The binder covers a mixed surface on its target, a RelE/ParE family toxin from a type II toxin-antitoxin system of the DPANN group. A patch of aromatic and aliphatic side chains lies beside a loop rich in arginine and lysine. The binder is an 89-residue miniprotein.

Target sequence: MYSIQVEKNAEDFLKKLPKQDAEIILNKIYSIRENPFRFLRRLKGGKLWRLRIGDYRAVVDIVISMNKVIVLRIGRRKNIYD

Starting binder sequence: NFIDKVDPEKLIDVIIEIMSNHLKFDLKKYEDKLIKKIIKKAKNAKNLDEFSFIAKSVLYDFGDDNGVPPPDEPLDYDDTMARLERAMQ

A model of the two together, with the target as the first chain:
Amino acid sequence: MYSIQVEKNAEDFLKKLPKQDAEIILNKIYSIRENPFRFLRRLKGGKLWRLRIGDYRAVVDIVISMNKVIVLRIGRRKNIYD
Amino acid sequence: NFIDKVDPEKLIDVIIEIMSNHLKFDLKKYEDKLIKKIIKKAKNAKNLDEFSFIAKSVLYDFGDDNGVPPPDEPLDYDDTMARLERAMQ
């Protein structure tokens, strides 16, 4: 099972959201721990991945050797141009 | 190690075919180079999921380096895994 590490920029975005939206996003992020490979899509223009959460997107890195998913950034889909 | 229990070149051939269609880019022209790179990066993969993810990551990176971005439509995970599991038989 993969661990989740939420970075500062992603955490700060969540703190600005209504509590209900932040909870939905966090619940989805933690739900992928069993098999993150099923849900991650390649992010355009970079060597990172994205996770779809309704109208939101999370930009993640995955460190297979440490069984870790690192959530680098969260934003609305219209603001994730890659 | 997972890679010692399978035929990794056979699995990579399947992944290259799938990814070539996905990217609309002929990865088979670079097969020898890509196989070597994928095997090196995937030597410690624990299972098929990790192996295929590492392989796909290498191929996406190769596309980006050649001006071929990943498409908007997602890769079909279930079909991909089914084809890889068949190749392991």
């Amino acid at each position: 099972m993969y661990s989740i590490q939420v970075e500062k920029n992603a955490e700060d975005f969540l703190k600005k959201l209504p509590k209900q939206d932040a909870e939905i996003i966090l619940n989805k992020i933690y739900s992928i721990r069993e098999n993150p490979f099923r849900f991650l899509r390649r992010l355009k223009g970079g060597k990172l991945w994205r996770l779809r959460i309704g109208d939101y997107r999370a930009v993640v890195d995955i460190v297979i050797s440490m069984n870790k998913v690192i959530v680098l950034r969260i934003g609305r889909r219209k603001n994730i141009y890659d | 190690n997972f890679i010692d229990k399978v035929d990794p070149e056979k699995l990579i051939d399947v992944i290259i075919e799938i990814m070539s269609n996905h990217l609309k880019f002929d990865l088979k022209k670079y097969e020898d180079k890509l196989i070597k790179k994928i095997i090196k990066k995937a030597k410690n993969a624990k299972n098929l999921d990790e192996f295929s993810f590492i392989a796909k990551s290498v191929l996406y990176d190769f596309g980006d380096d050649n001006g071929v971005p990943p498409p908007d439509e997602p890769l079909d995970y279930d079909d991909t895994m089914a084809r890889l599991e068949r190749a392991m038989q």

All structures and binding changes described here come from computational prediction, not from laboratory measurement.

The target's hydrophobic patch comprises F37, W49, I62 and I64, and its basic loop runs from L40 to K47. The binder's third helix lies across both, the loop after it follows target R41, R42 and K44, and the fourth helix meets target N35, F37 and R38. Each mutant is made from, and compared with, the parent sequence, meaning the best design up to that point.

The first mutant is D64Q, in the third helix, where the aspartate forms a salt bridge with target R42. The change is predicted to strengthen binding. Glutamine gives up the ion pair and hydrogen-bonds to the backbone of target G45 and G46, perhaps because an amide, able both to donate and to accept, suits this exposed main chain. D64Q enters the parent sequence.

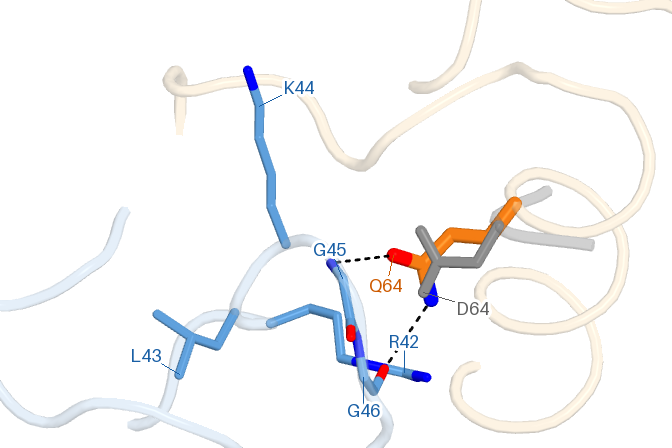
D64Q beside target residues R42 to G46, with the old side chain in gray, the new one in orange and the target's residues in blue. The close-ups each come from a single predicted structure, whose polar contacts are dashed; the description keeps to bonds found in a majority of the models.

P74Q/Y77E alters a loop proline that rests against target R41 and a fourth-helix tyrosine that hydrogen-bonds to target N35 while lying against F37 and R38. Predicted binding is greatly reduced, and the pair is dropped. The mutant cannot be placed reliably on the target. Loss of the aromatic ring is a plausible cause, but the effects of the two changes cannot be separated.

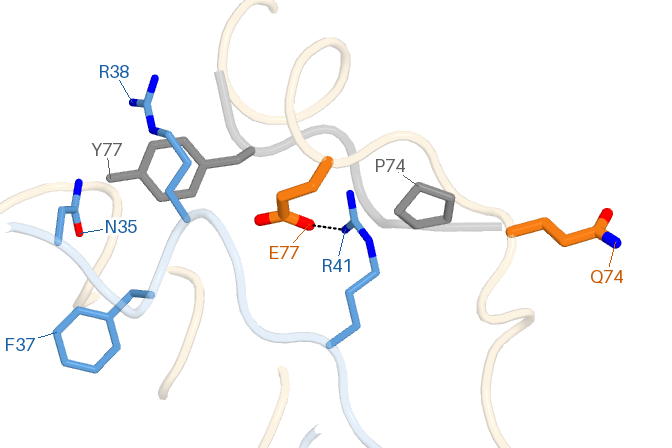
P74Q/Y77E with target N35, F37, R38 and R41.

D61A truncates a third-helix aspartate that pairs with target R42 and touches K47. The change is expected to hurt badly, so the aspartate stays. No dependable bound structure emerges, but alanine cannot offset the arginine's charge, which suggests that this salt bridge helps anchor the helix.

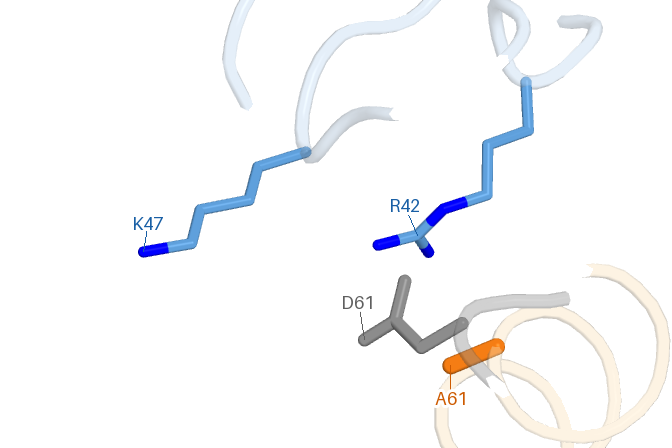
D61A with target R42 and K47.

In P70E/D78E, the original loop proline contacts target R42 and K44, and the fourth-helix aspartate pairs with target R38. Predicted binding is essentially unchanged, and the parent sequence stands. E78 preserves its salt bridge, while E70 keeps the proline's contacts and adds a salt bridge to target R42 and a hydrogen bond to the G45 backbone. Binder Q64 loses its own bond to G45, so gains and losses may cancel.

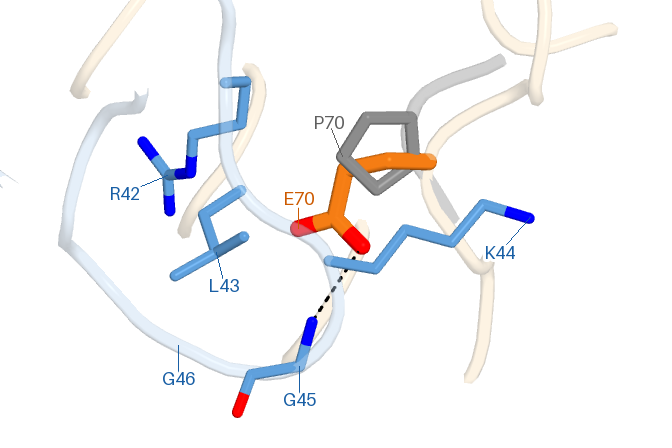
P70E beside target residues R42 to G46.

E50Y replaces a third-helix glutamate that hydrogen-bonds to target Y2 and lies against F37 and I64. It is predicted to weaken binding severely and is set aside. The modelled complex is too uncertain to show new contacts. Despite the hydrophobic neighbors, a ring may be too bulky here, or unable to reproduce the glutamate's polar contact.

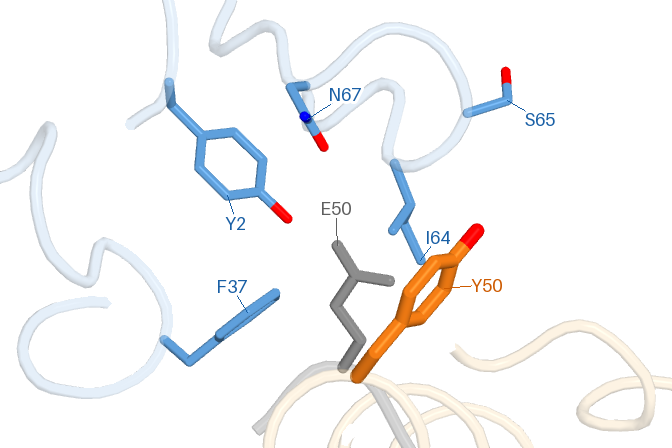
E50Y with target Y2, F37, I64 and N67.

One position earlier, D49F replaces an aspartate that leans on target F37. This is expected to reduce affinity sharply, and D49 is retained. Stacking of the two rings might seem attractive, but no well-defined binding mode results. The position may lack room for a ring or may need a polar group.

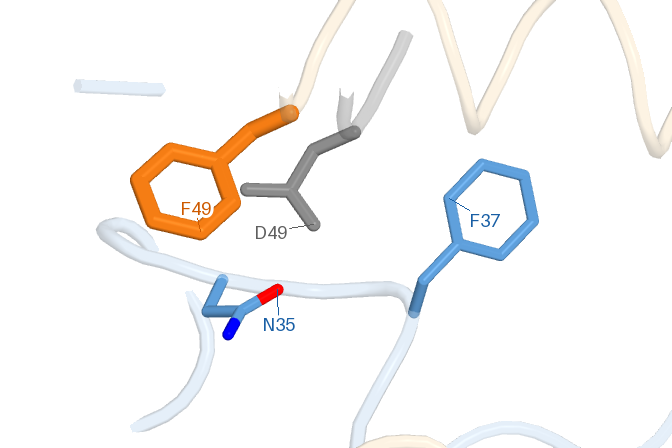
D49F with target N35 and F37.

D13K/P70Q combines a charge reversal in the first helix, where D13 has no lasting contact with the target, with replacement of the proline beside target R42 and K44. Predicted binding is greatly improved, and both changes join the parent sequence. Q70 keeps the proline's contacts and hydrogen-bonds to the backbone of target R42, K13 makes no persistent contact, and binder Q64 loses its bonds to target G45 and G46. Location makes position 70 the likelier contributor, although an indirect effect of K13 cannot be excluded.

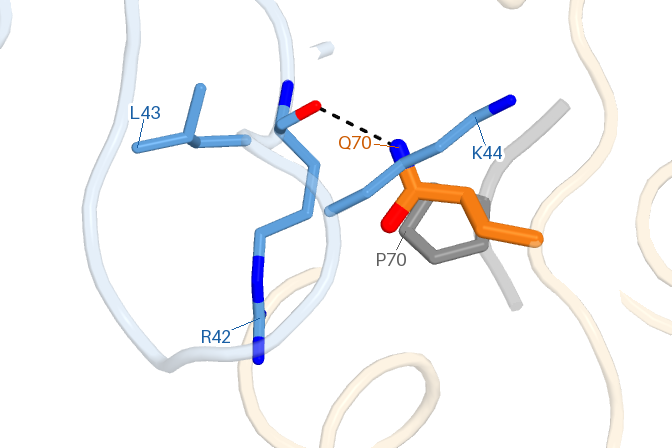
P70Q with target R42, L43 and K44.

Y60Q/D72E changes a third-helix tyrosine lying against target R42 and W49, along with a loop aspartate paired with target K44. The mutant is predicted to impair binding greatly and is not kept. E72 maintains the salt bridge. Q60 touches and hydrogen-bonds to R42 but no longer reaches W49, and binder Q70 loses contact with K44. The missing aromatic contact is a reasonable explanation, though neither change is tested alone.

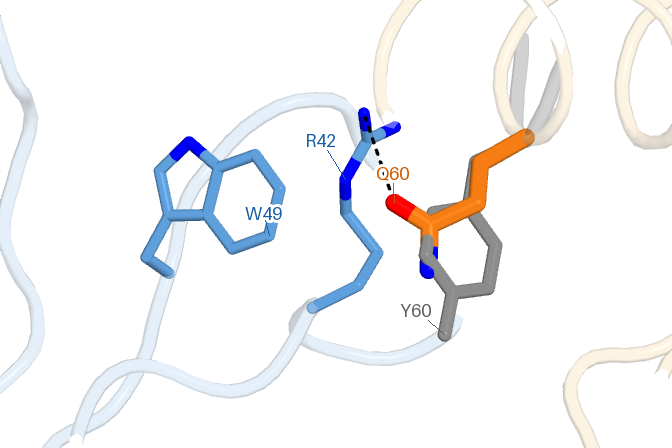
Y60Q with target R42 and W49.

P74D places an acid at the loop position where proline meets target R41. It is expected to enhance affinity and is carried forward. The aspartate still touches R41 and forms a salt bridge with target R50. Elsewhere, binder D65 pairs with target K47, while binder D78 parts from target R38. Added negative charge probably suits this arginine-rich part of the surface.

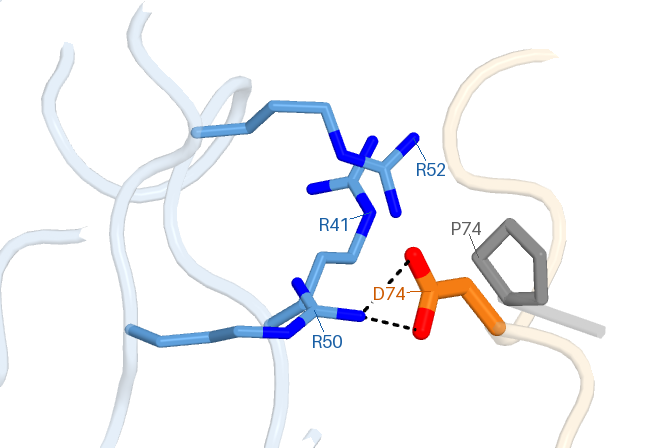
P74D with target R41, R50 and R52.

P71K replaces another proline in that loop, one that only grazes target K44. Predicted binding is much reduced, so P71 remains. The lysine finds no stable partner, and the interface rearranges: binder Y60 leaves target W49, and the salt bridges of binder D65 and D74 disappear. New contacts of binder K56, D72 and D78, with target W49, R50 and R38 respectively, apparently do not compensate. The proline may act by shaping the loop.

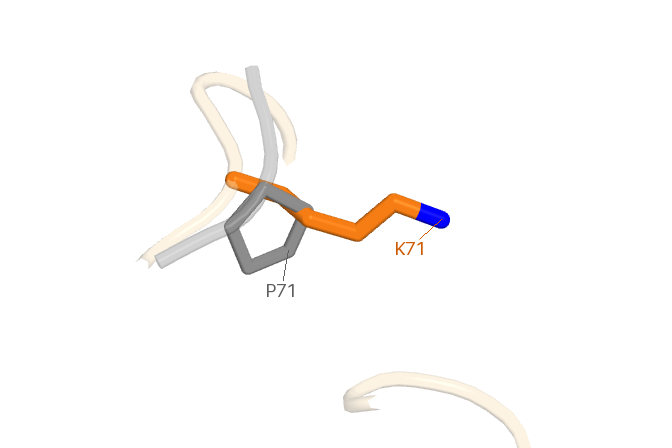
P71K, with no target residue near enough to be drawn.

E50D shortens by one methylene the glutamate that meets target Y2, F37 and I64. The change is expected to hurt considerably and is not adopted. Aspartate keeps the bond to Y2 and the contact with I64 but loses F37. Binder F53 gains contact with I64, and binder D74 and D78 pair with target R41 and R38. Together with E50Y, this suggests that the site needs glutamate's reach and shape, and that charge alone is insufficient.

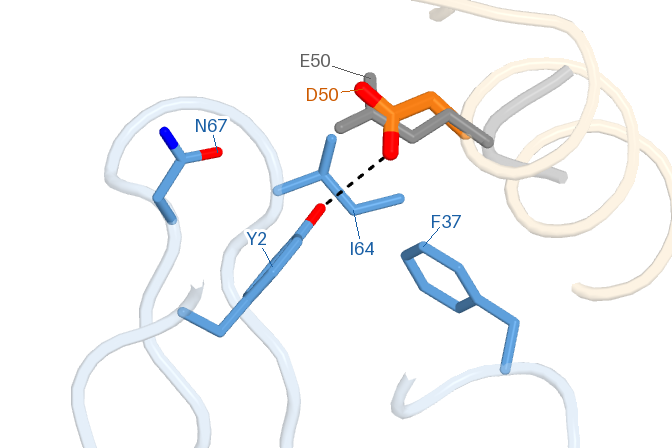
E50D with target Y2, F37, I64 and N67.

Q64Y replaces a glutamine that, in the current parent sequence, hydrogen-bonds to target R42. Predicted binding stays about the same, and glutamine is kept. Tyrosine lies along target G45, G46 and K47 and bonds to the G45 backbone. Binder D78 regains target R38, while binder D49 loses target F37. Position 64 seems able to engage the target's loop in different ways to similar effect.

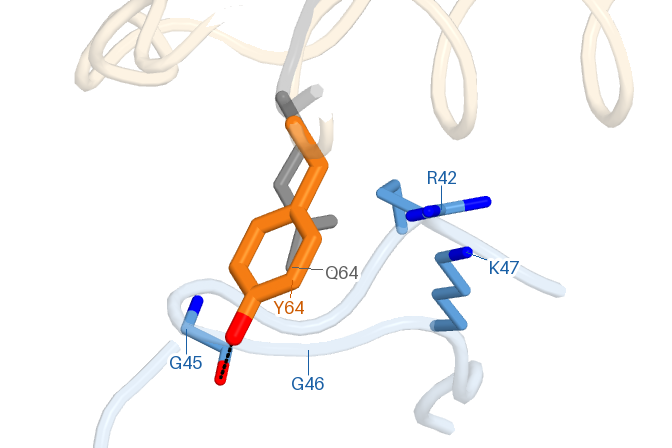
Q64Y with target R42, G45, G46 and K47.

D61L substitutes a nonpolar side chain of similar shape for the aspartate that pairs with target R42 and touches K47. It is predicted to weaken binding drastically and is discarded. As with alanine, the binder has no reliable placement. That leucine's extra bulk does not help points to the carboxylate as the important feature.

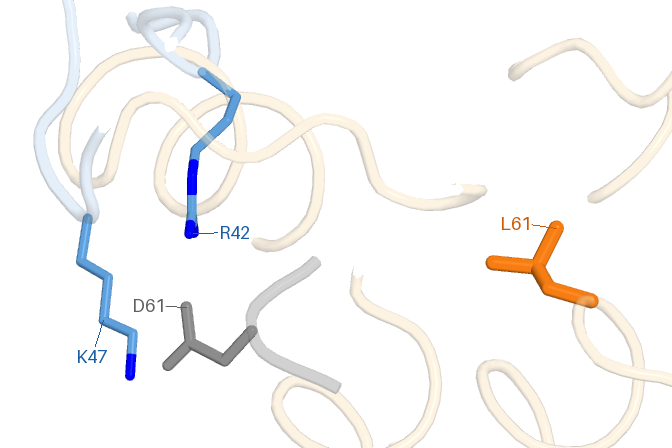
D61L, laid onto the earlier design's pose, with target R42 and K47.

Q70M exchanges the glutamine that bonds to the backbone of target R42 and rests against R42 and K44. The change is expected neither to help nor to hurt appreciably, and Q70 stays. Methionine keeps the packing without the hydrogen bond, and binder D78 again pairs with target R38. The backbone bond therefore looks dispensable, unless the regained salt bridge masks its loss.

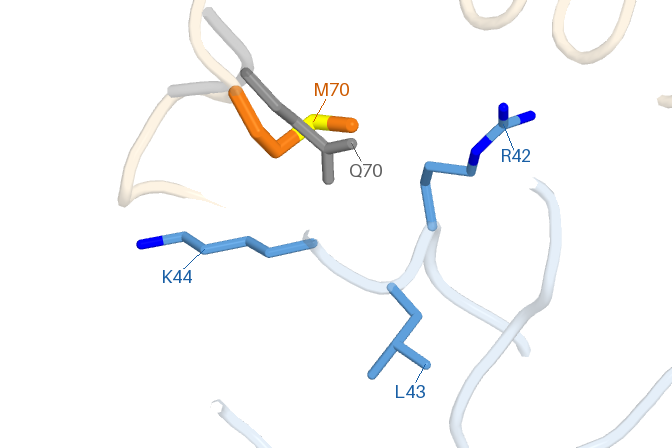
Q70M with target R42, L43 and K44.

D49E lengthens the aspartate that now hydrogen-bonds to target N35 as well as touching F37. Predicted binding is effectively unchanged, leaving the parent sequence in place. Glutamate only brushes those residues, while binder D78 recovers its bridge to target R38. Set beside D49F, this suggests that an acidic or non-bulky side chain matters more here than the exact contacts.

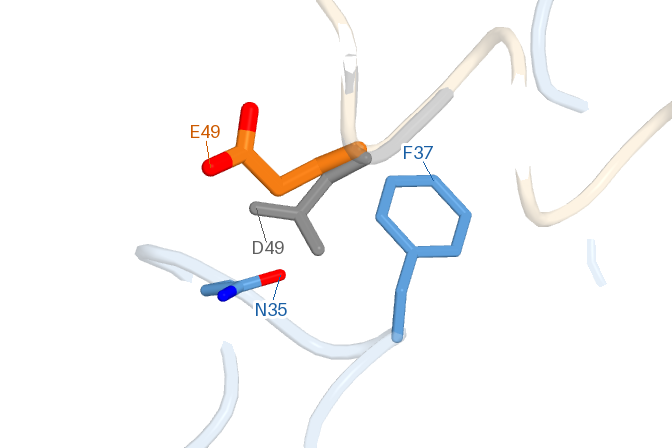
D49E with target N35 and F37.

F53I replaces the third-helix phenylalanine that sits among target F37, L40, W49 and I62. The change is predicted to impair binding severely, and F53 is retained. The mutant's position on the target is too uncertain for contacts to be assigned. Isoleucine is also hydrophobic, so the patch probably needs the size and flat face of the ring.

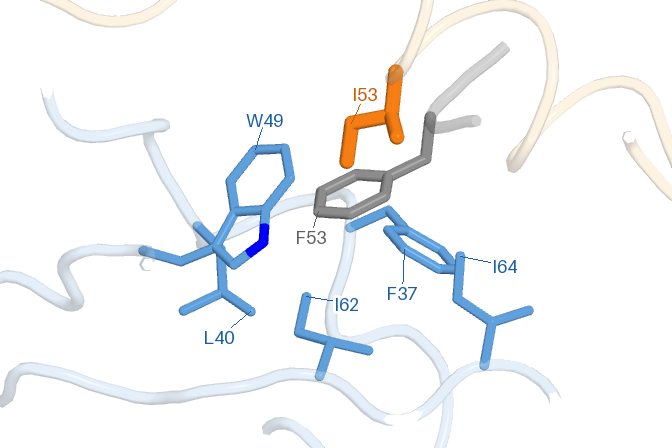
F53I with target F37, L40, W49, I62 and I64.

Q70V puts a short, branched residue in place of the glutamine that lies along target R42 and K44 and bonds to the R42 backbone. It is predicted to leave binding much as it was and is not taken up. Valine touches both residues without the hydrogen bond, and no contact is gained elsewhere, which supports the view that the bond is dispensable.

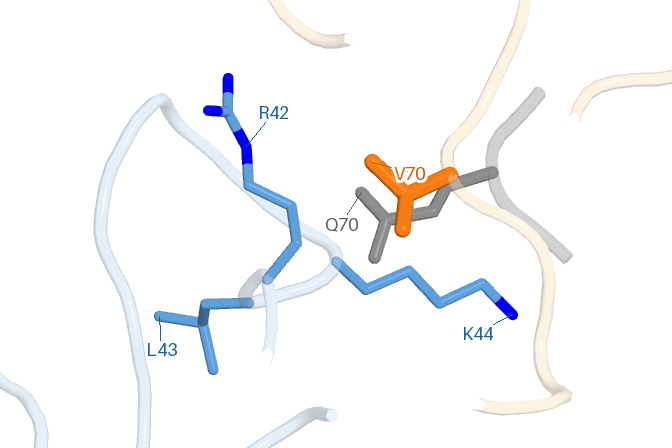
Q70V with target R42, L43 and K44.

The best design of the series carries D13K/D64Q/P70Q/P74D. Its interface is modelled with confidence, and its predicted binding is greatly improved over that of the starting design.

Final binder sequence: NFIDKVDPEKLIKVIIEIMSNHLKFDLKKYEDKLIKKIIKKAKNAKNLDEFSFIAKSVLYDFGQDNGVPQPDEDLDYDDTMARLERAMQ

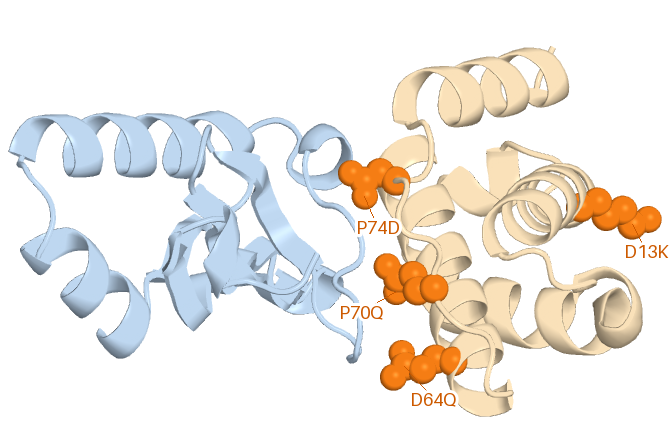
The whole final complex, with the target in pale blue, the binder in pale orange and the side chains that differ from the start as orange spheres.

On this target, the predictions favor a helix that fits the hydrophobic patch closely and brings an acid to the basic loop. The clearest preferences in the binder are phenylalanine at 53 within the patch, glutamate at 50 reaching target Y2, F37 and I64, and aspartate at 61 paired with target R42. Binder Y60, against target W49, and Y77, against target F37, also look worth keeping, though each is changed only as part of a pair.

Around this core, the predictions favor a neutral hydrogen-bonding residue at binder position 64, proline at 71 and an acid at 74 near target R50. Position 70 accepts glutamine, methionine or valine, and position 49 accepts either acid. The changes to avoid are rings at 49 or 50, a shorter acid at 50, a smaller aliphatic residue at 53, a nonpolar one at 61, and lysine at 71 beside the target's basic loop.